Antibody variants against a bacterial ASCH domain-containing protein

The target, a bacterial ASCH domain-containing protein: MPCNILLISIKPEYANKIFEEQTKQVELRRVRTRVKTGDIVIVYASSPKKTFLGFFEVNFVVEKKASKNGLKEFWEQVKDHAGIKRKDFYKYYEGASVAVGIFFINAKKFENPIELHRLKEKISYLRPPQSYRYLNETEYKTIMLLGGENSYIMANKQTTNINY

The starting antibody Fv, with heavy chain (HC) and light chain (LC) each numbered sequentially: VH: QVQLVQSGAEVKKPGASVKVSCKASGYLFLLDIIHWVRQAPGQGLEWMGRIKVDDGDTKYAPRLQDRVTMTRDTSTSTVYMELSSLRSEDTAVYYCARLPGGEGASRYWGQGTTVTVSS VL: DVVMTQSPLSLPVTLGQPASISCKSSQSVLLSDGDSLLNWFQQRPGQSPRRLIYEASDRDSGVPDRFSGSGSGTDFTLKISRVEAEDVGVYYCMQSLGGKATFGQGTRLEIK

The predicted pose of the binder on its target:
Amino acid sequence: MPCNILLISIKPEYANKIFEEQTKQVELRRVRTRVKTGDIVIVYASSPKKTFLGFFEVNFVVEKKASKNGLKEFWEQVKDHAGIKRKDFYKYYEGASVAVGIFFINAKKFENPIELHRLKEKISYLRPPQSYRYLNETEYKTIMLLGGENSYIMANKQTTNINY
Amino acid sequence: QVQLVQSGAEVKKPGASVKVSCKASGYLFLLDIIHWVRQAPGQGLEWMGRIKVDDGDTKYAPRLQDRVTMTRDTSTSTVYMELSSLRSEDTAVYYCARLPGGEGASRYWGQGTTVTVSS
Amino acid sequence: DVVMTQSPLSLPVTLGQPASISCKSSQSVLLSDGDSLLNWFQQRPGQSPRRLIYEASDRDSGVPDRFSGSGSGTDFTLKISRVEAEDVGVYYCMQSLGGKATFGQGTRLEIK
């Protein structure tokens, strides 16, 4: 049961809804993804924040056709958990062919949120993605260590054998 | 579409404990954050605490944290609030609720559970 | 521990007239993105509370447009442009910063 470790870029207002307001438990996308159940996702709040805020675990993924009826059904599935207003939801999906909901659990804000420039002092090649990407072991360990989550690394479902 | 259905009224003596249940129906119980709010007769609303269903994480009002325990059972879609060392001032209606998020977030309240503490 | 203070606590209003309720927090409830985590609830006699306004000014679905919220940071107002008989009840503000919640004392709205 190994999981992947991902880094996802989210606008600061929606990242706040995950970690500060705690009103968002589904991330909306308008393209298909390869994200799957059990993946660990580190959240980077994009400009102007430029900060690694925390992480969550993927619970399940829903995919709908972005037709009028498909979006209506999808809105009913996500409206309580998406942290988005109805008008912004429909605006986001204008012109889309697919609607994807990444439902997540166990969201946790880092004890020490990490500014991008500080992380680059440790990993000079690191670049946040436009949307999302997989992390290598060095990136994951460094981010979790700097974020103050050493105990979570050890408990992370045995997907990696990480020593400090 | 989500309903929160609470257990029935209770009469307790001072010093006893009460455990109120709140059964959720509907989609995605594991994603819910359930709050408990009480209202003494003729008084306003008092927040008691909340539980995150996914990991069981709790936060309690400071005035109650020594006496309140919130738990959940994901197999029965139920959360519980237990208040110990009851006093007459604990006489109230106890609500479970999904409290606020954005426009689409649930704002459902349970029907309330009357707890009466009398000697 | 954030304290929420409402005024007035009792608000008799003539049917069809406007009503205004103030809510002040002891600390800012403003997030860095400009949203204020301030909600307004209505409790009609014998009923559970229901939310009217979230994020200081956004109406929930099904809430009549005669209800409006305004304010930011520490000072907030709920307005009813034309009070109707069904508006009788107690109105509460609530902040939810940090995953906790705090209610104001409530404002009892009555038809004069």

All structures and changes in binding were computational predictions, and none was confirmed by measurement.

In the first trial, the HC Gly102Asn variant was predicted to bind the target better than the starting design. The glycine, in CDR-H3, had no lasting contact, whereas asparagine rested against target Gly83, probably because it could reach the backbone exposed there. Elsewhere, HC Tyr27 met target Phe60, and HC Ser106 lost its backbone hydrogen bond to target Asp80. The variant became the incumbent, the design on which further substitutions were made.

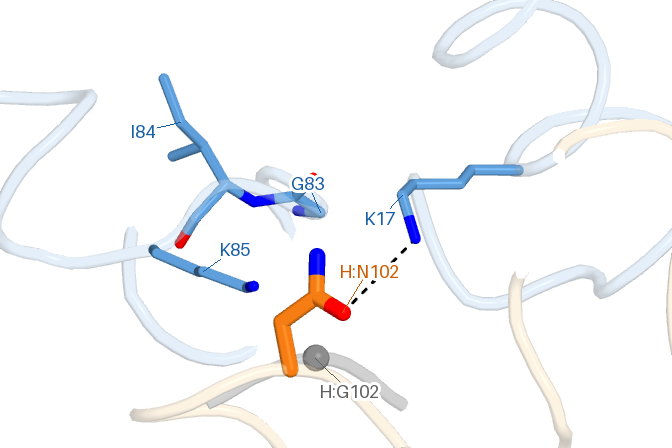
HC Gly102Asn, with the old residue in gray, the new one in orange, and target Lys17, Gly83, Ile84 and Lys85 in blue. Throughout, dashed lines are the polar contacts of just the one model drawn; the text follows the consensus of the predictions, so the two can differ.

For HC Asp54Leu, the computed verdict was much poorer binding. This CDR-H2 aspartate had lain against target Ile105 and hydrogen-bonded to the backbone of target Asn106. The variant could not be placed reliably on the target. Leucine could suit an isoleucine neighbor but cannot make that hydrogen bond, which suggested that the polar contact mattered.

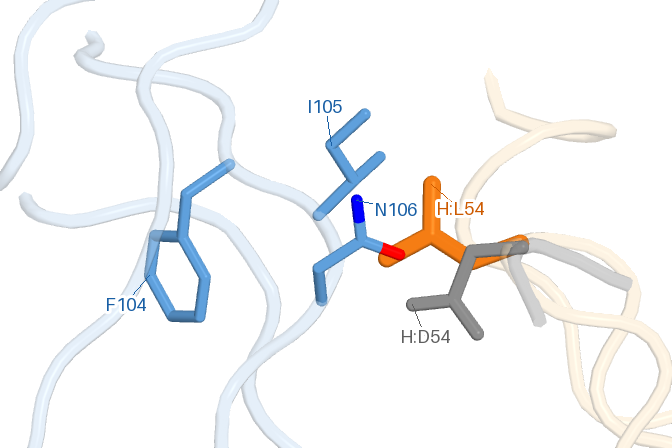
HC Asp54Leu, laid onto the incumbent's pose, with target Phe104, Ile105 and Asn106.

HC Glu103Asp and HC Gly104Tyr were examined together, and the predicted result was a large loss relative to the incumbent. In CDR-H3, the glutamate had hydrogen-bonded to the backbone of target Arg86, while the glycine had grazed target Lys79 and Asp80. No dependable model of the complex emerged. Either the shorter acid or the bulky ring could have been responsible.

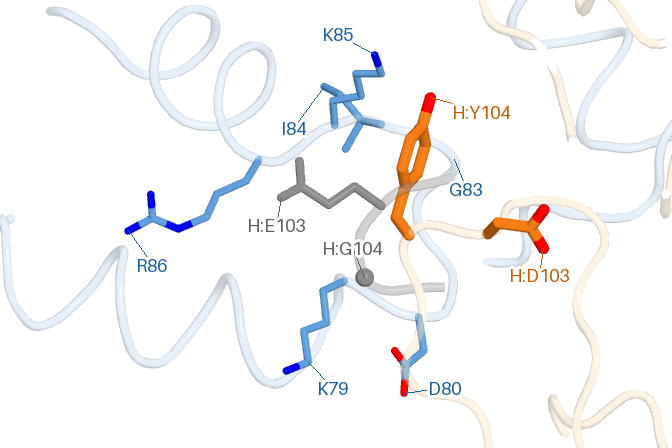
HC Glu103Asp and Gly104Tyr, with target Lys79, Asp80 and Gly83 through Arg86.

The variant combining HC Ile33Phe with LC Asp33Glu was predicted to perform worse than the incumbent. The CDR-H1 isoleucine had leaned on target Gln22, and the CDR-L1 aspartate had sat near the like charge of target Glu21. Both substitutions added bulk, so crowding was plausible, but the variant's binding mode was uncertain and neither could be singled out.

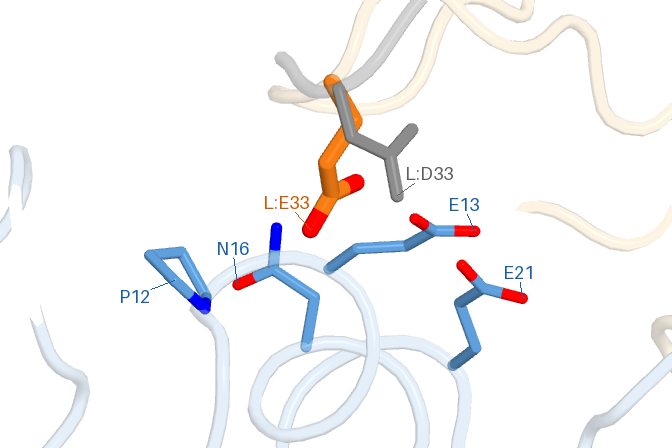
LC Asp33Glu, laid onto the incumbent's pose, with target Pro12, Glu13, Asn16 and Glu21.

The verdict on HC Gly104Ser was a steep fall in predicted binding. Glycine had only brushed target Lys79 and Asp80, yet even this small side chain left the complex without a well-defined arrangement. The position probably offered little room, or required a backbone conformation that glycine adopts most easily.

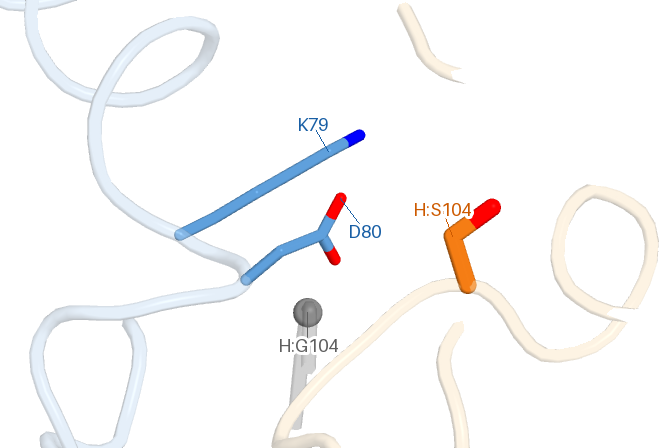
HC Gly104Ser, laid onto the incumbent's pose, with target Lys79 and Asp80.

When HC Gly104Tyr was examined alone, the result was a large predicted loss. The ring replaced glycine's light approach to target Lys79 and Asp80, and the antibody again had no reliable placement. Tyrosine was thus damaging without HC Glu103Asp, whose own effect remained unknown.

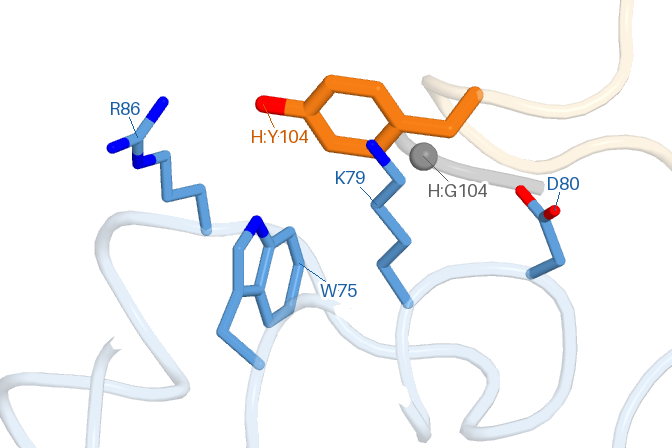
HC Gly104Tyr, with target Trp75, Lys79, Asp80 and Arg86.

The HC Lys52Gln variant performed far worse than the incumbent in the predictions. This CDR-H2 lysine had made only glancing contact with target Gln22 and Ala107, and the variant yielded no trustworthy structure. Such slight contacts did not explain the loss, although the lysine's hydrogen bond to the Ala107 backbone in the starting design hinted that its reach or charge mattered.

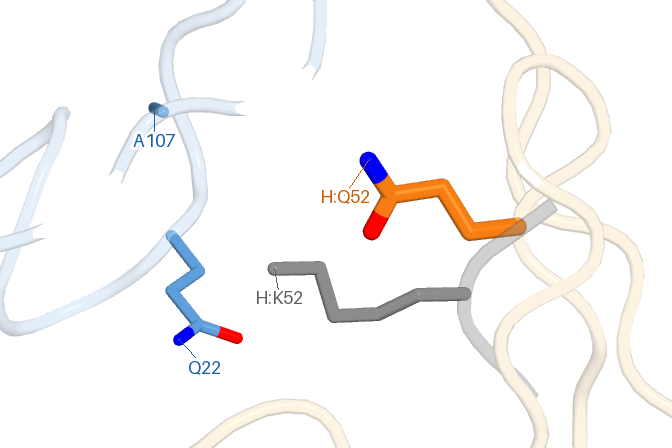
HC Lys52Gln, with target Gln22 and Ala107.

For HC Pro100Leu, the computed verdict was improved binding. The CDR-H3 proline had scarcely reached target Thr23, whereas leucine settled against it, presumably covering more of its nonpolar surface. Hydrogen bonds also appeared from HC Arg50 to target Gln22 and from LC Asp33 to target Asn16, while HC Tyr27 left target Phe60. This variant became the incumbent.

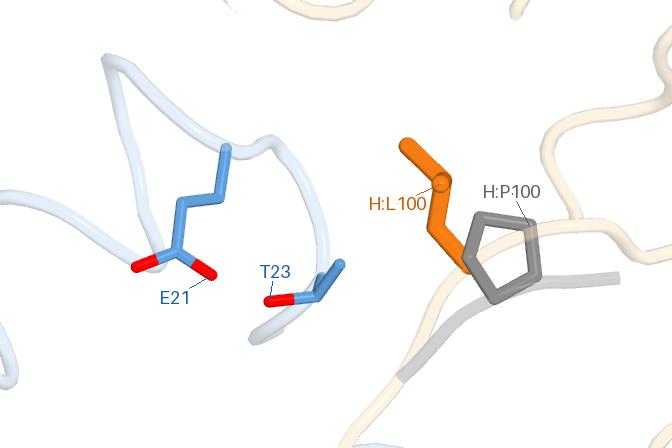
HC Pro100Leu, with target Glu21 and Thr23.

Examination of LC Leu31Ser gave predicted parity with the incumbent. The CDR-L1 leucine had rested on target Asn16, while serine only skimmed target Glu21. Neighboring LC Ser32 gained a hydrogen bond to target Asn16, which may have compensated. The substitution was not kept.

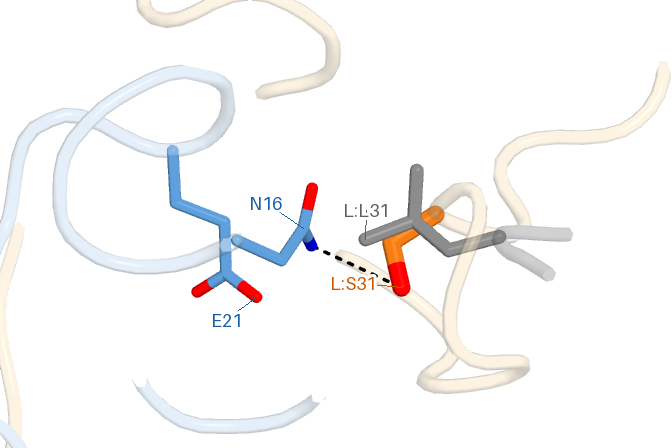
LC Leu31Ser, with target Asn16 and Glu21.

The variant bearing LC Leu31Ile and LC Asp33Ala was predicted to perform on par with the incumbent and was set aside. Isoleucine preserved the contact with target Asn16. Alanine stayed against target Glu13 but lacked the aspartate's hydrogen bond to target Asn16, so that bond appeared dispensable.

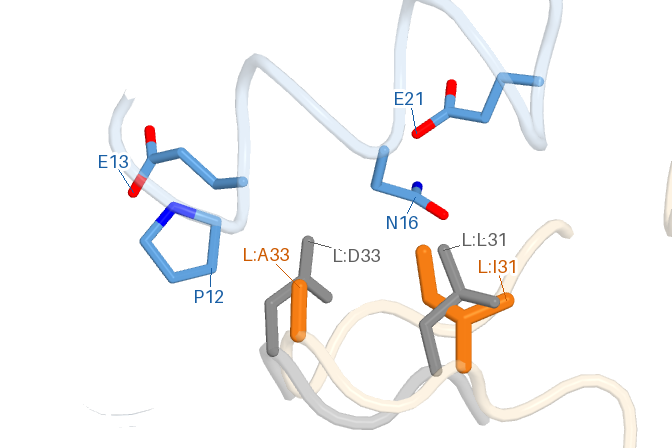
LC Leu31Ile and Asp33Ala, with target Pro12, Glu13, Asn16 and Glu21.

With LC Glu55Asn, predicted binding held steady and the incumbent stood. The CDR-L2 glutamate had formed a salt bridge with target Lys17 while lying near the negative target Glu21. Asparagine made only faint contact with either. Removing the charge may have cancelled an attraction and a repulsion together.

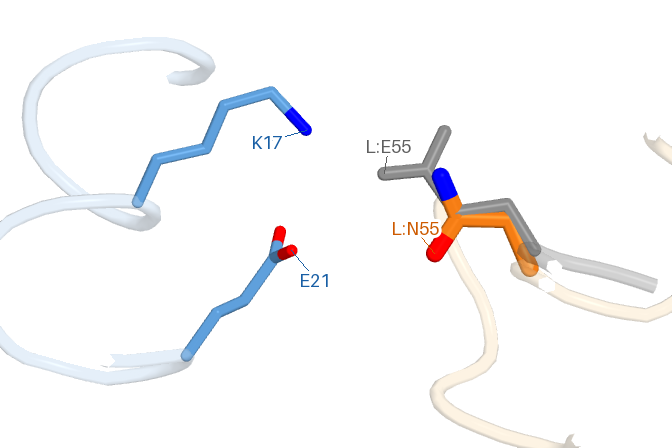
LC Glu55Asn, with target Lys17 and Glu21.

HC Leu30Met and HC Gly104Met were examined as a pair, and the result was a predicted loss. In CDR-H1, methionine loosened the leucine's contact with target Ile105. In CDR-H3, glycine's light contacts with target Trp75, Lys79 and Asp80 disappeared. HC Asn102 exchanged its contact with target Gly83 for a hydrogen bond to the target Ile84 backbone, and LC Leu31 met target Glu20. Earlier trials cast suspicion on replacing the glycine, but this one could not apportion the loss.

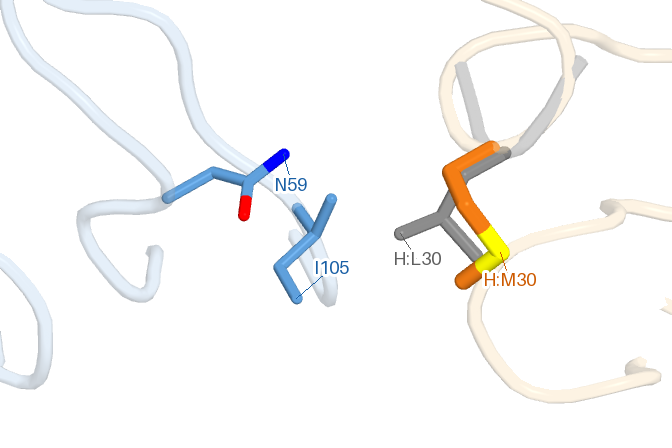
HC Leu30Met, with target Asn59 and Ile105.

The variant combining HC Ile33Val with LC Asp33Gly was predicted to perform better than the incumbent and replaced it. Where isoleucine had pressed against target Gln22, valine only brushed that residue and target Gln25. Glycine gave up the contact with target Glu13 and the hydrogen bond to target Asn16, which it now merely grazed. These diminished contacts did not explain the gain. Relief of crowding, or removal of an acid near target glutamates, was possible, but neither substitution was tested alone.

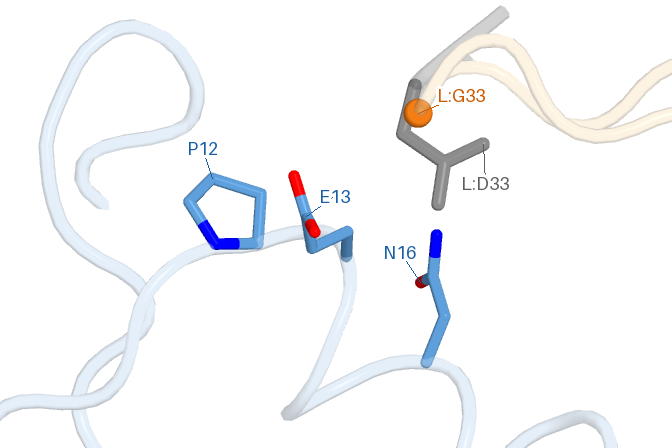
LC Asp33Gly, with target Pro12, Glu13 and Asn16.

For HC Arg98Gln, the computed verdict was essentially unchanged binding, and arginine was retained. This CDR-H3 residue had lain against target Asp80 in a salt bridge, whereas glutamine made no persistent contact. A new hydrogen bond from HC Asp32 to target His81 may have made up the difference.

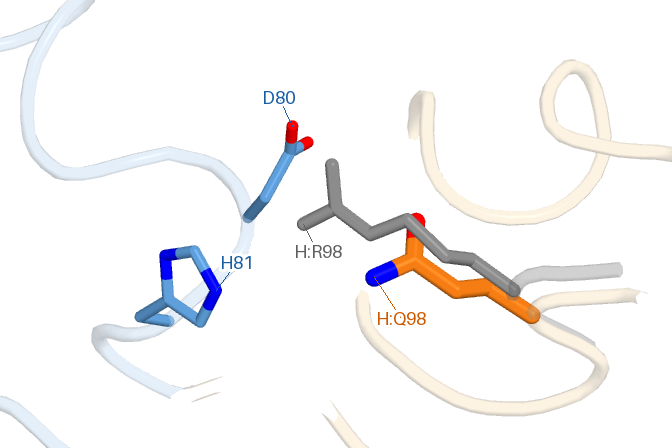
HC Arg98Gln, with target Asp80 and His81.

LC Asp35Gly was examined next, and the prediction was parity, leaving the incumbent in place. The CDR-L1 aspartate had been close to the like-charged target Glu21, while glycine had no regular partner. Any repulsion there was apparently small or offset.

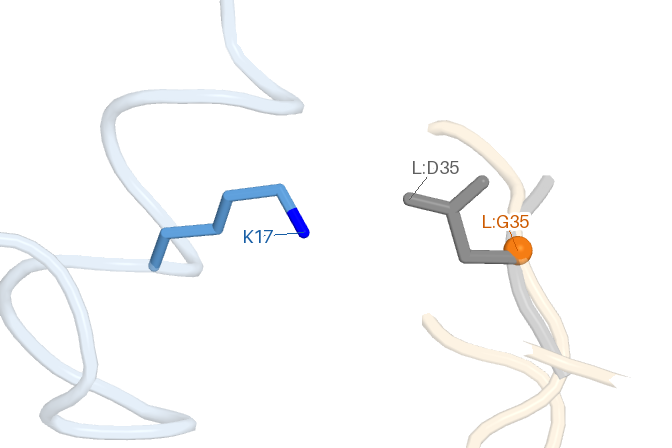
LC Asp35Gly, with target Lys17.

The HC Arg107His variant was predicted to bind about as well as the incumbent and was not adopted. The CDR-H3 arginine had placed a positive charge near target Lys79, whereas histidine made no sustained contact. The close approach of LC Asp35 to target Glu21 also vanished. Separating these like charges brought no evident benefit.

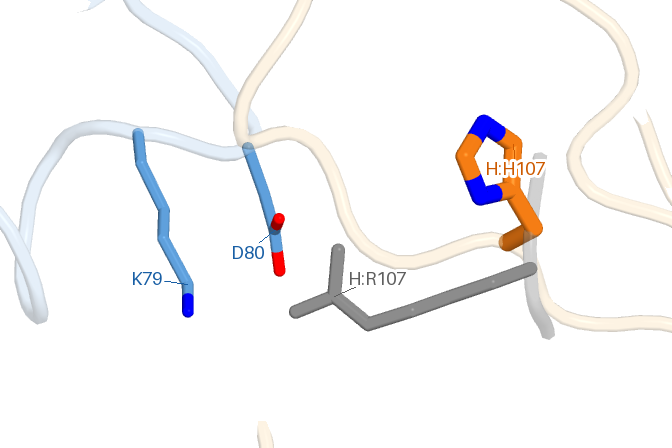
HC Arg107His, with target Lys79 and Asp80.

For HC Gly101Ser, the verdict was poorer predicted binding. The CDR-H3 glycine had lightly touched target Thr23, while serine had no stable contact, and LC Asp35 again drew away from target Glu21. These small changes explained little, though the loop may have depended on glycine's conformational freedom.

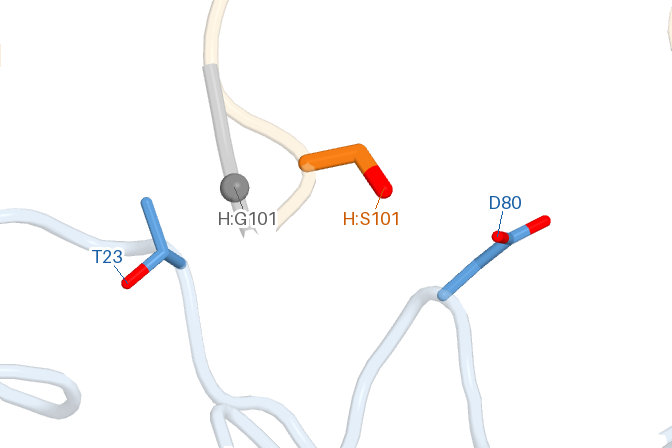
HC Gly101Ser, with target Thr23 and Asp80.

The best design carried HC Ile33Val, HC Pro100Leu, HC Gly102Asn and LC Asp33Gly. It was predicted to bind far better than the start, and its interface was modelled with confidence.

Its sequence: VH: QVQLVQSGAEVKKPGASVKVSCKASGYLFLLDVIHWVRQAPGQGLEWMGRIKVDDGDTKYAPRLQDRVTMTRDTSTSTVYMELSSLRSEDTAVYYCARLLGNEGASRYWGQGTTVTVSS VL: DVVMTQSPLSLPVTLGQPASISCKSSQSVLLSGGDSLLNWFQQRPGQSPRRLIYEASDRDSGVPDRFSGSGSGTDFTLKISRVEAEDVGVYYCMQSLGGKATFGQGTRLEIK

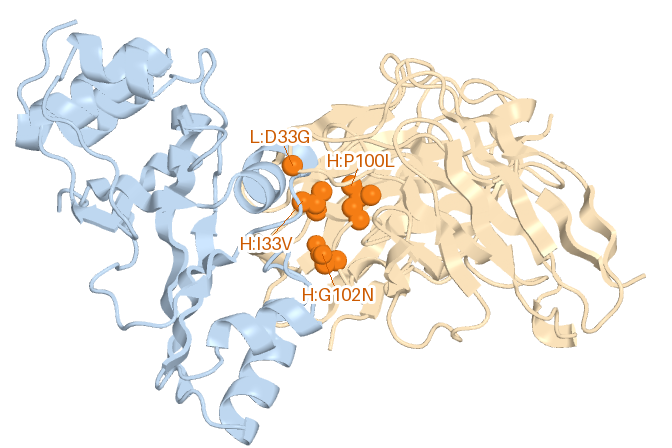
The whole final complex, with the target in pale blue, the antibody in pale orange, and side chains that differ from the start as orange spheres.

The predictions favored a binder that combined nonpolar contact with hydrogen bonds to the target's backbone. HC Leu28 and Leu31 covered target His81 and Phe103, and HC Leu30 covered target Ile105. Beside them, HC Lys52 and Asp54 bonded to the backbone of target Ala107 and Asn106, respectively, and the one replacement tried for each was very costly. In CDR-H3, the preferred residues were a nonpolar leucine at HC 100 against target Thr23 and an asparagine at HC 102 against target Gly83, with glycines at HC 101 and 104. At HC 33 and LC 33, tested jointly, smaller side chains were favored and larger ones disfavored.

The light chain's contacts around target Asn16, Lys17 and Glu21 were more forgiving. Giving up the salt bridge of LC Glu55, like that of HC Arg98, left predicted binding about level, as did separating like charges. What the predictions chiefly argued against was replacing the charged backbone partners in CDR-H2 or adding side chains at HC Gly101 and, above all, HC Gly104.